Q: The target is holo-[acyl-carrier-protein] synthase from Thiotrichales: MIIGIGVDIAKVSRFEKVLERHGERFVERILHPNEQNRYQTHGQPLSFFAKRYAAKEALSKALGTGIAKGVNFNEIEVRQDENGRPFLVLHESTLEVANKLGVKNLFLSLSDEQEYAIANVVLEG

The starting nanobody, numbered sequentially like the target, is: EVQLVESGGGLVQTGDSLRLSCAASGSRFSLASFAWFRQAPGKQRELVARVYRGGKTEYADFAKVRFTISRDTAKQTVYLQMSSLRPEDTAVYYCAVEGNLRDYWGQGTQVTVSS

In silico complex, binder last:
């Protein structure tokens, strides 16, 4: 049974100034530590960041909470399988929120073009 | 759900070998990706090795030559063969498996390498 769906679109350029000005602090607030390590060595850091931001916003919308009430950006990890396909892993209080809602499976789709990143999340119970 | 129990840790001397075992329970062992992580006192947990459900493996630089990850589907067990152990390999070693929603972790097994 589908419990929720969320979509988010993020303009890549909107992060340019904040990452230049407050990069380390802002990255630590938004990215999970595993994502932070990948971000630091990524050849296209703005696109990398925008995709993760869109994914986390889409998840928060699917949960129905937004980034609030125990759902935190840096507790949502975008990971890749051996073929490079992205998927979500939840941690700490964000995982607890999903469990209380009866979420059993997460599905993520990411896409981007030069200016935009889009993410779609489906929750199955 | 998946439950993981590590074993095979202990106190050894520099140059020794150990084989860590991770017994997994769950009907989806063959479909899962498994990893070994370690955490030394005062340090962050770090990846040692991973075996994907397709059989592809991945190793941290420090492990590439000396450690081998493998799985035995019939026994539902994942192994980490460690050779040429050094004092800096001293850590708690954790088995992990990727789930649909979250990672699952064992409780860890202590490996101590004396000089």
């Amino acid at each position: 049974m589908i419990i929720g769906i969320g979509v988010d679109i993020a303009k890549v350029s909107r992060f340019e100034k904040v990452l230049e000005r407050h990069g380390e602090r802002f990255v630590e607030r938004i990215l999970h530590p595993n994502e932070q390590n990948r971000y630091q060595t990524h050849g296209q850091p703005l696109s990398f960041f925008a995709k993760r931001y869109a994914a986390k916003e889409a998840l928060s919308k699917a949960l129905g909470t937004g980034i609030a009430k125990g759902v935190n950006f840096n507790e949502i990890e975008v990971r890749q399988d051996e073929n490079g396909r992205p998927f979500l892993v939840l941690h700490e209080s964000t995982l607890e929120v999903a469990n209380k809602l009866g979420v059993k499976n997460l599905f993520l789709s990411l896409s981007d073009e030069q200016e935009y990143a889009i993410a779609n999340v489906v929750l199955e119970g | 759900e998946v439950q993981l129990v590590e074993s095979g840790g202990g106190l050894v001397q520099t140059g020794d070998s150990l084989r860590l075992s991770c017994a997994a329970s769950g009907s989806r062992f063959s479909l899962a990706s498994f990893a070994w992580f370690r955490q030394a006192p005062g340090k962050q947990r770090e990846l040692v090795a991973r075996v994907y459900r397709g059989g592809k493996t991945e190793y941290a630089d420090f492990a590439k030559v000396r450690f081998t990850i493998s799985r035995d589907t019939a026994k539902q067990t994942v192994y980490l063969q460690m050779s040429s152990l050094r004092p800096e390999d001293t850590a708690v070693y954790y088995c992990a498996v990727e789930g649909n929603l979250r990672d699952y972790w064992g409780q860890g097994t202590q490996v101590t390498v004396s000089s």

A: All structures and outcomes here are computed rather than measured, and may not reflect real binding.

Q: What is your verdict on Gly99→Thr in the nanobody's CDR3: a help, a hindrance, or neither?

A: A large predicted help. The starting design has no reliable pose, whereas this one docks. Thr99 only grazes target Phe87 and Val89, so direct contact explains little. Replacing flexible glycine with a β-branched residue may steady an extended loop. This becomes the reference.

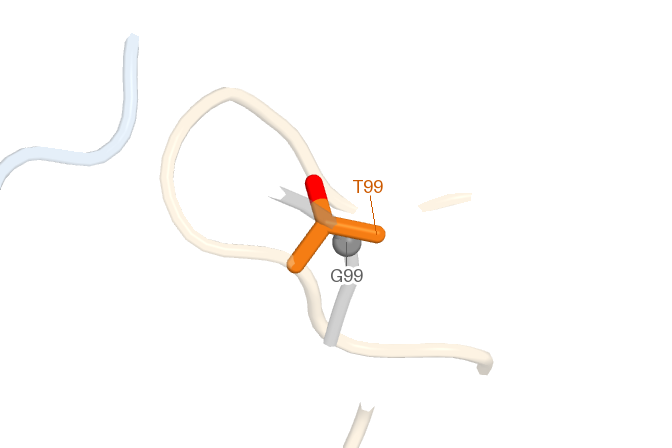
Gly99→Thr, with no target residue close enough to draw; close-ups show old side chains in gray, new ones in orange and target residues in blue. Throughout, dashed lines are the polar contacts of just the one model drawn; some don't hold up in repeat predictions, and the text doesn't count them.

Q: Does Tyr52→Trp/Arg53→Val/Gly54→Arg in CDR2 reduce binding?

A: Yes, predicted binding falls, so the reference stays. Trp52 rests against target Asp81 and Glu82 as tyrosine does, and position 53 still just brushes Glu82. But Arg54 lacks glycine's backbone hydrogen bond to Glu82, and binder Asn100 loses its backbone pairing with target Leu106. Either loss could matter.

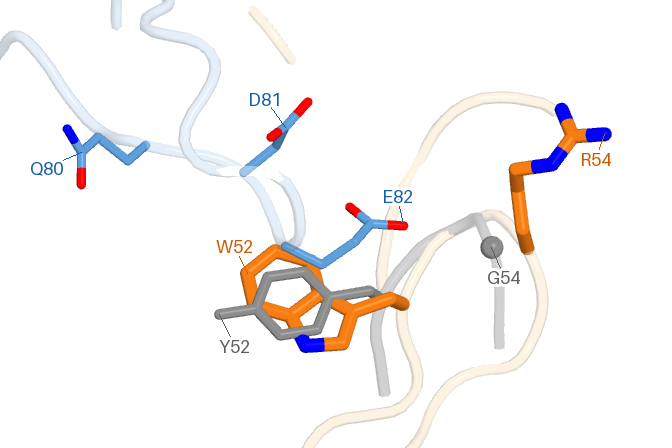
Tyr52→Trp and Gly54→Arg beside target Gln80, Asp81 and Glu82.

Q: Does Lys56→Arg/Asn100→Met/Leu101→Trp improve complementarity at the interface?

A: No, modelled binding is far worse, with no dependable pose. In the reference, Lys56 lies against target Glu82 and Asn100 hydrogen-bonds to target Leu106. Binder Leu101 pairs backbones with target Leu90 and nestles among Leu90, Leu95, Val103, Lys104 and Leu106. Tryptophan may overfill that largely hydrophobic site, though the edits are not separated.

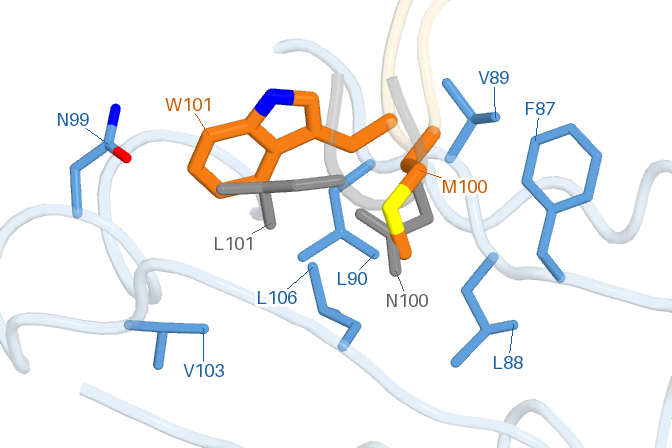
Leu101→Trp and Asn100→Met among target residues including Phe87, Leu90, Val103 and Leu106.

Q: How is binding affected by Thr99→Ser?

A: Negatively, in the prediction. Serine skims target Phe87 and Val89 just as threonine does. However, binder Asn100 loses its backbone bond with target Leu106, while binder Leu101 gains one with target Leu88. Threonine's extra methyl group may help align the loop, and Thr99 stays.

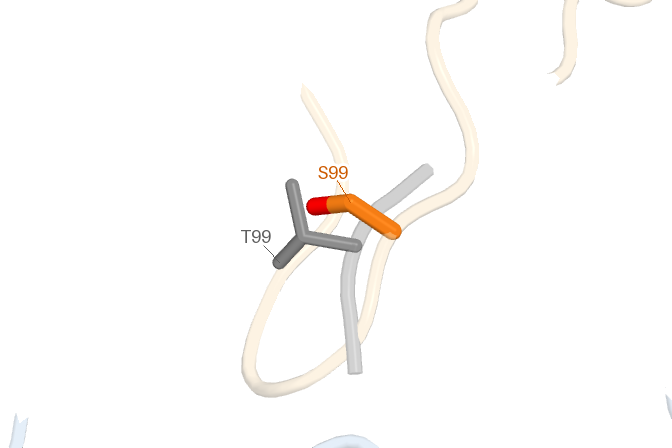
Thr99→Ser, with no target residue near enough to draw.

Q: Would Phe29→Ser/Ala32→Lys/Phe34→Met in CDR1 make the binder better?

A: Probably, yes; predicted binding improves. None of the old residues touches the target steadily. Now Ser29 grazes target Asn105 and Lys32 lays its long chain against target Phe87, while Met34 makes no lasting contact. Binder Glu98 also reaches Phe87, binder Asn100 shifts from Phe87 to Asn105, and binder Tyr52 leaves target Asp81. The credit is shared, and all three edits enter the reference.

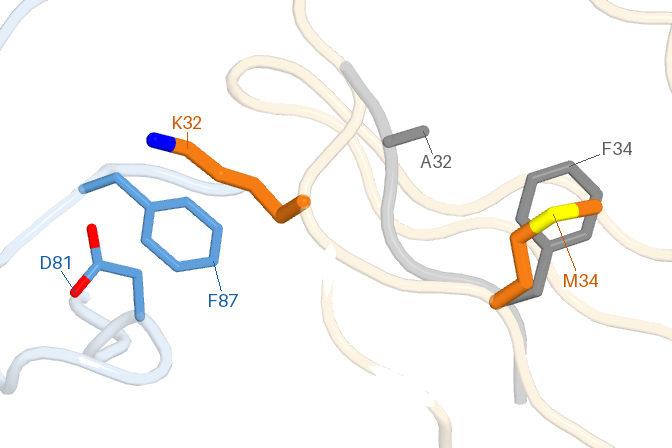
Ala32→Lys and Phe34→Met, with target Asp81 and Phe87.

Q: What is the binding consequence of Gly54→Ser?

A: None, as modelled. Serine supplies its own hydrogen bond to target Glu82 in place of glycine's backbone bond. Binder Asn100 loses its contact with target Asn105 and its side-chain bond to target Leu106, but keeps the backbone pairing. The reference retains glycine.

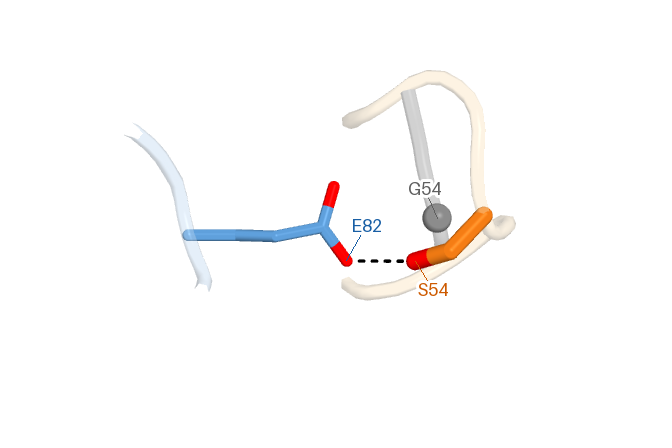
Gly54→Ser next to target Glu82.

Q: Is Ser30→Phe/Lys32→Asn/Tyr52→Phe a help, a hindrance, or neither?

A: Neither, really, by the prediction. Position 30 goes from brushing target Asn105 to bonding with it through the backbone. Asn32 still meets target Phe87 and Phe52 still meets target Glu82, suggesting that the tyrosine hydroxyl is dispensable. Small effects could be cancelling, and the reference stands.

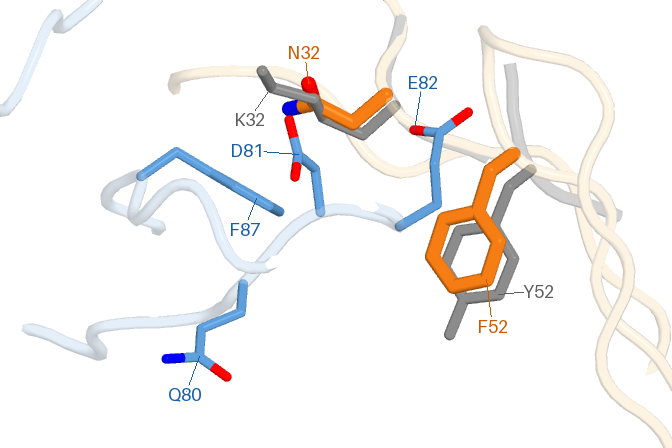
Tyr52→Phe and Lys32→Asn near target Gln80, Asp81, Glu82 and Phe87.

Q: Does Asn100→Arg reduce binding?

A: No, predicted binding holds. Arginine gives up asparagine's side-chain bond to target Leu106 but preserves the backbone pairing, and lies along target Asn105 and Phe107. Binder Lys32 also gains a salt bridge with target Asp81. The backbone pairing seems to matter more than the side-chain bond. With no net gain, Asn100 stays.

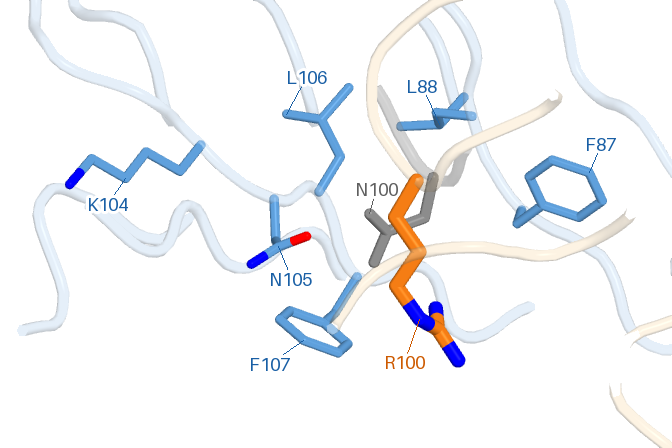
Asn100→Arg beside target Phe87, Asn105, Leu106 and Phe107.

Q: Does Tyr52→Val/Gly54→Tyr/Arg102→Asn improve the fit to the target?

A: No, computed binding worsens sharply and no convincing pose remains. The edits disturb two areas: Tyr52 and Gly54 hold target Glu82 in the reference, while Arg102 leans on Leu95 in a target helix. Shorter side chains at 52 and 102 may fall short, or tyrosine may crowd position 54. The trial cannot tell these apart.

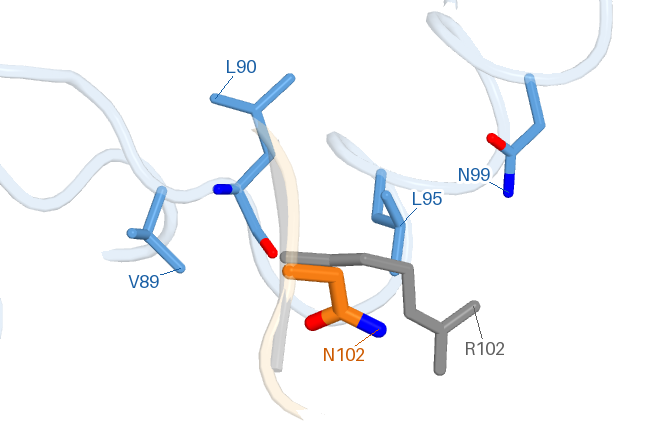
Arg102→Asn near target Val89, Leu90, Leu95 and Asn99.

Q: What does Arg53→His/Glu98→Tyr/Asn100→Ser do to binding?

A: It lowers predicted binding greatly. His53, like arginine, hardly reaches target Glu82. Tyr98 touches target Arg79 but, being uncharged, cannot reproduce glutamate's salt bridge, and the position loses target Phe87. Ser100 settles on Phe87, giving up target Asn105 and both bonds to Leu106. The two CDR3 edits are the likelier causes.

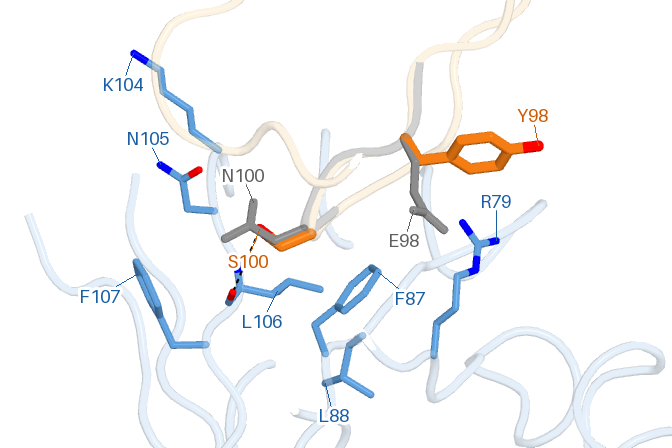
Asn100→Ser and Glu98→Tyr, with target Arg79, Phe87, Asn105 and Leu106.

Q: Would Ser30→Gly make the binder better?

A: Probably, yes; modelled binding improves. Serine only brushes target Asn105, whereas glycine hydrogen-bonds to it through the backbone. Binder Ser29 now bonds to Asn105 too, and binder Lys32 forms a salt bridge with target Asp81. Similar bonds at 30 and 32 appear separately in earlier trials without a gain, so glycine's flexibility may help by letting CDR1 make all three together. Gly30 joins the reference.

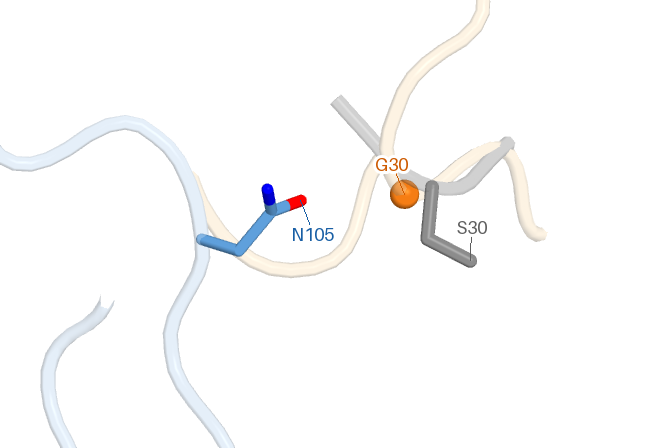
Ser30→Gly beside target Asn105.

Q: How would you sum up Ser29→Val/Tyr52→Arg/Asn100→Thr for binding?

A: A steep predicted decline. Val29 touches target Asn105 but has no hydroxyl to bond with it, and binder Gly30 loses its bond there too. Arg52 lies against target Glu82 like tyrosine, with no salt bridge despite the opposite charges. Thr100 touches target Phe87 and bonds to Asn105, but both bonds to target Leu106 disappear.

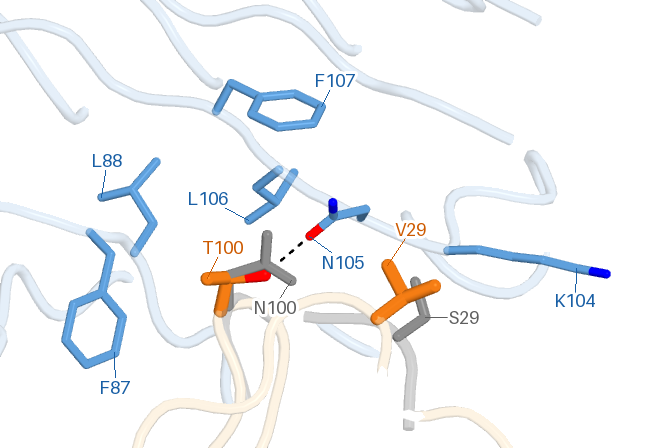
Asn100→Thr and Ser29→Val, with target Phe87, Asn105 and Leu106.

Q: What is your verdict on Lys56→His/Glu98→Trp/Asp103→Tyr?

A: A major predicted hindrance, leaving no trustworthy pose. In the reference, Lys56 contacts target Glu82, and both Glu98 and Asp103 form salt bridges with target Arg79. Replacing the two acids with aromatics removes that arginine's charge partners, which plausibly explains much of the loss.

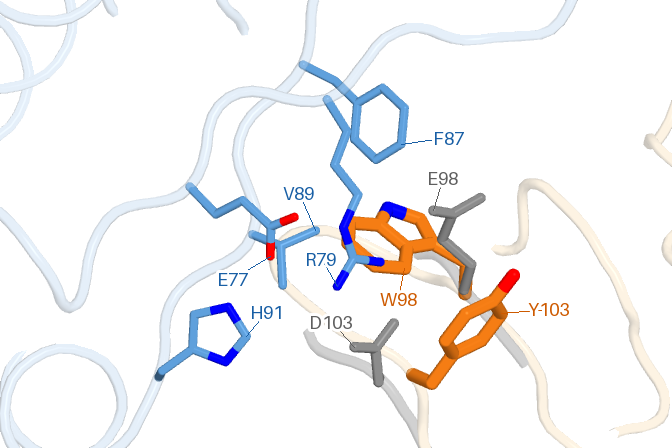
Glu98→Trp and Asp103→Tyr laid onto the reference pose, near target Glu77, Arg79, Phe87, Val89 and His91.

Q: Does Ser29→Val/Lys32→Gln/Asn100→Ser reduce binding?

A: Yes, predicted binding drops heavily. Val29 and Gln32 make no steady contact and Gly30 loses its bond, so CDR1 lets go of target Asn105, Asp81 and Phe87. Ser100 again trades target Asn105 and Leu106 for Phe87, which binder Glu98 leaves. New contacts from binder Tyr52 to Asp81 and from binder Leu101 to the backbone of target Leu88 evidently do not compensate.

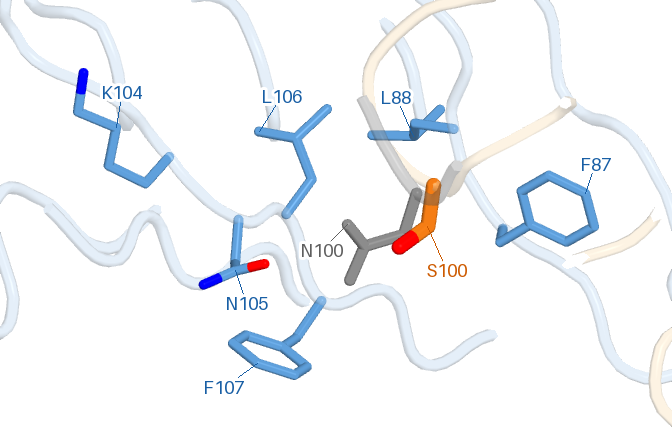
Asn100→Ser with target Phe87, Leu88, Asn105 and Leu106.

Q: Does Asp103→Phe improve complementarity?

A: No, modelled binding is much worse, and the pose becomes unreliable. Phenylalanine cannot replace aspartate's salt bridge with target Arg79, and it brings a bulky nonpolar ring to a charged spot. This single edit suggests that binder Glu98 is not enough to hold Arg79 alone.

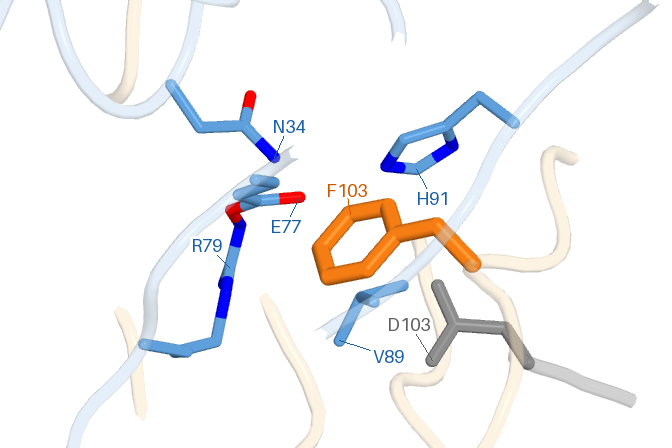
Asp103→Phe near target Asn34, Glu77, Arg79, Val89 and His91.

Q: How is binding affected by Asn100→Met/Arg102→Glu/Asp103→Gly?

A: Very negatively, as predicted, with no credible pose. The edits replace the residues that engage target Leu106, Leu95 and Arg79, respectively. Losing Asp103 might suffice, given the previous trial, but the charge reversal at 102 or methionine at 100 could contribute.

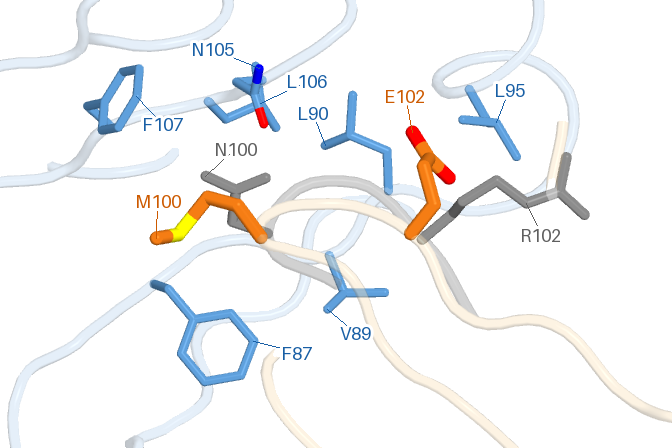
Asn100→Met and Arg102→Glu laid onto the reference pose, near target Leu95, Asn105 and Leu106.

Q: Would Arg102→Tyr make the binder better?

A: Probably not; predicted binding looks far worse. Tyrosine still rests on target Leu95, but binder Asn100 slips from target Asn105 to Phe87 and loses its backbone pairing with Leu106. Binder Gly30 also loses its bond to Asn105. The rigid ring may displace the loop where flexible arginine fits. Arg102 stays.

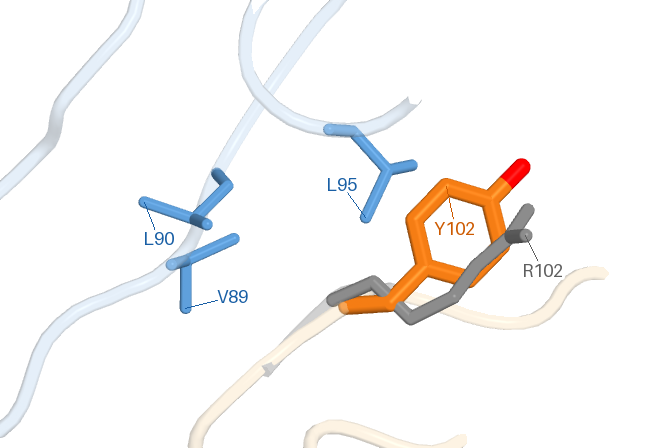
Arg102→Tyr beside target Val89, Leu90 and Leu95.

Q: Which design is best overall?

A: The one carrying Phe29→Ser/Ser30→Gly/Ala32→Lys/Phe34→Met/Gly99→Thr. It has a confidently modelled interface and is predicted to bind far better than the start: EVQLVESGGGLVQTGDSLRLSCAASGSRSGLKSMAWFRQAPGKQRELVARVYRGGKTEYADFAKVRFTISRDTAKQTVYLQMSSLRPEDTAVYYCAVETNLRDYWGQGTQVTVSS

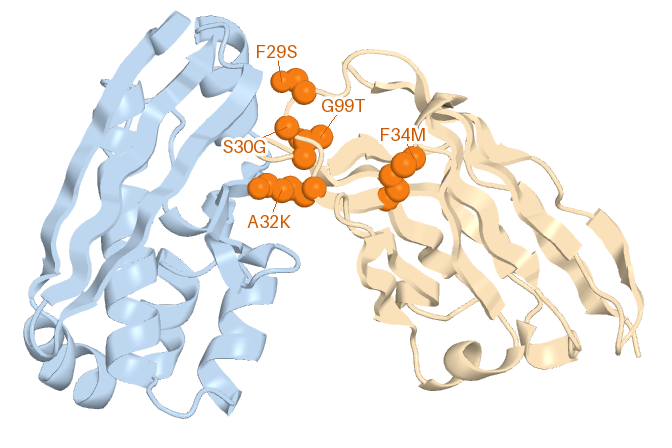
The final complex, with the target in pale blue, the binder in pale orange and side chains that differ from the start as orange spheres.

Q: What does this target want from a binder?

A: The predictions favor a CDR3 that pairs backbones with the target's strands, through position 100 to Leu106 and position 101 to Leu90. On the binder, that goes with threonine at 99, asparagine or arginine at 100, leucine at 101 in the hydrophobic site, and arginine at 102 against target Leu95. Acids at binder 98 and 103 suit target Arg79, with firmer evidence for 103.

In CDR1, they favor small Ser29 and Gly30 bonding to target Asn105, and Lys32 reaching target Asp81 and Phe87. In CDR2, an aromatic at 52, glycine or serine at 54, and Lys56 gather around target Glu82, though several of these preferences rest on combined edits.

The predictions argue against aromatics at binder 102 or 103 and, less certainly, bulky replacements at 54, 98 or 101. Above all, they favor preserving the backbone pairing with target Leu106, since every docked variant that loses it fares worse.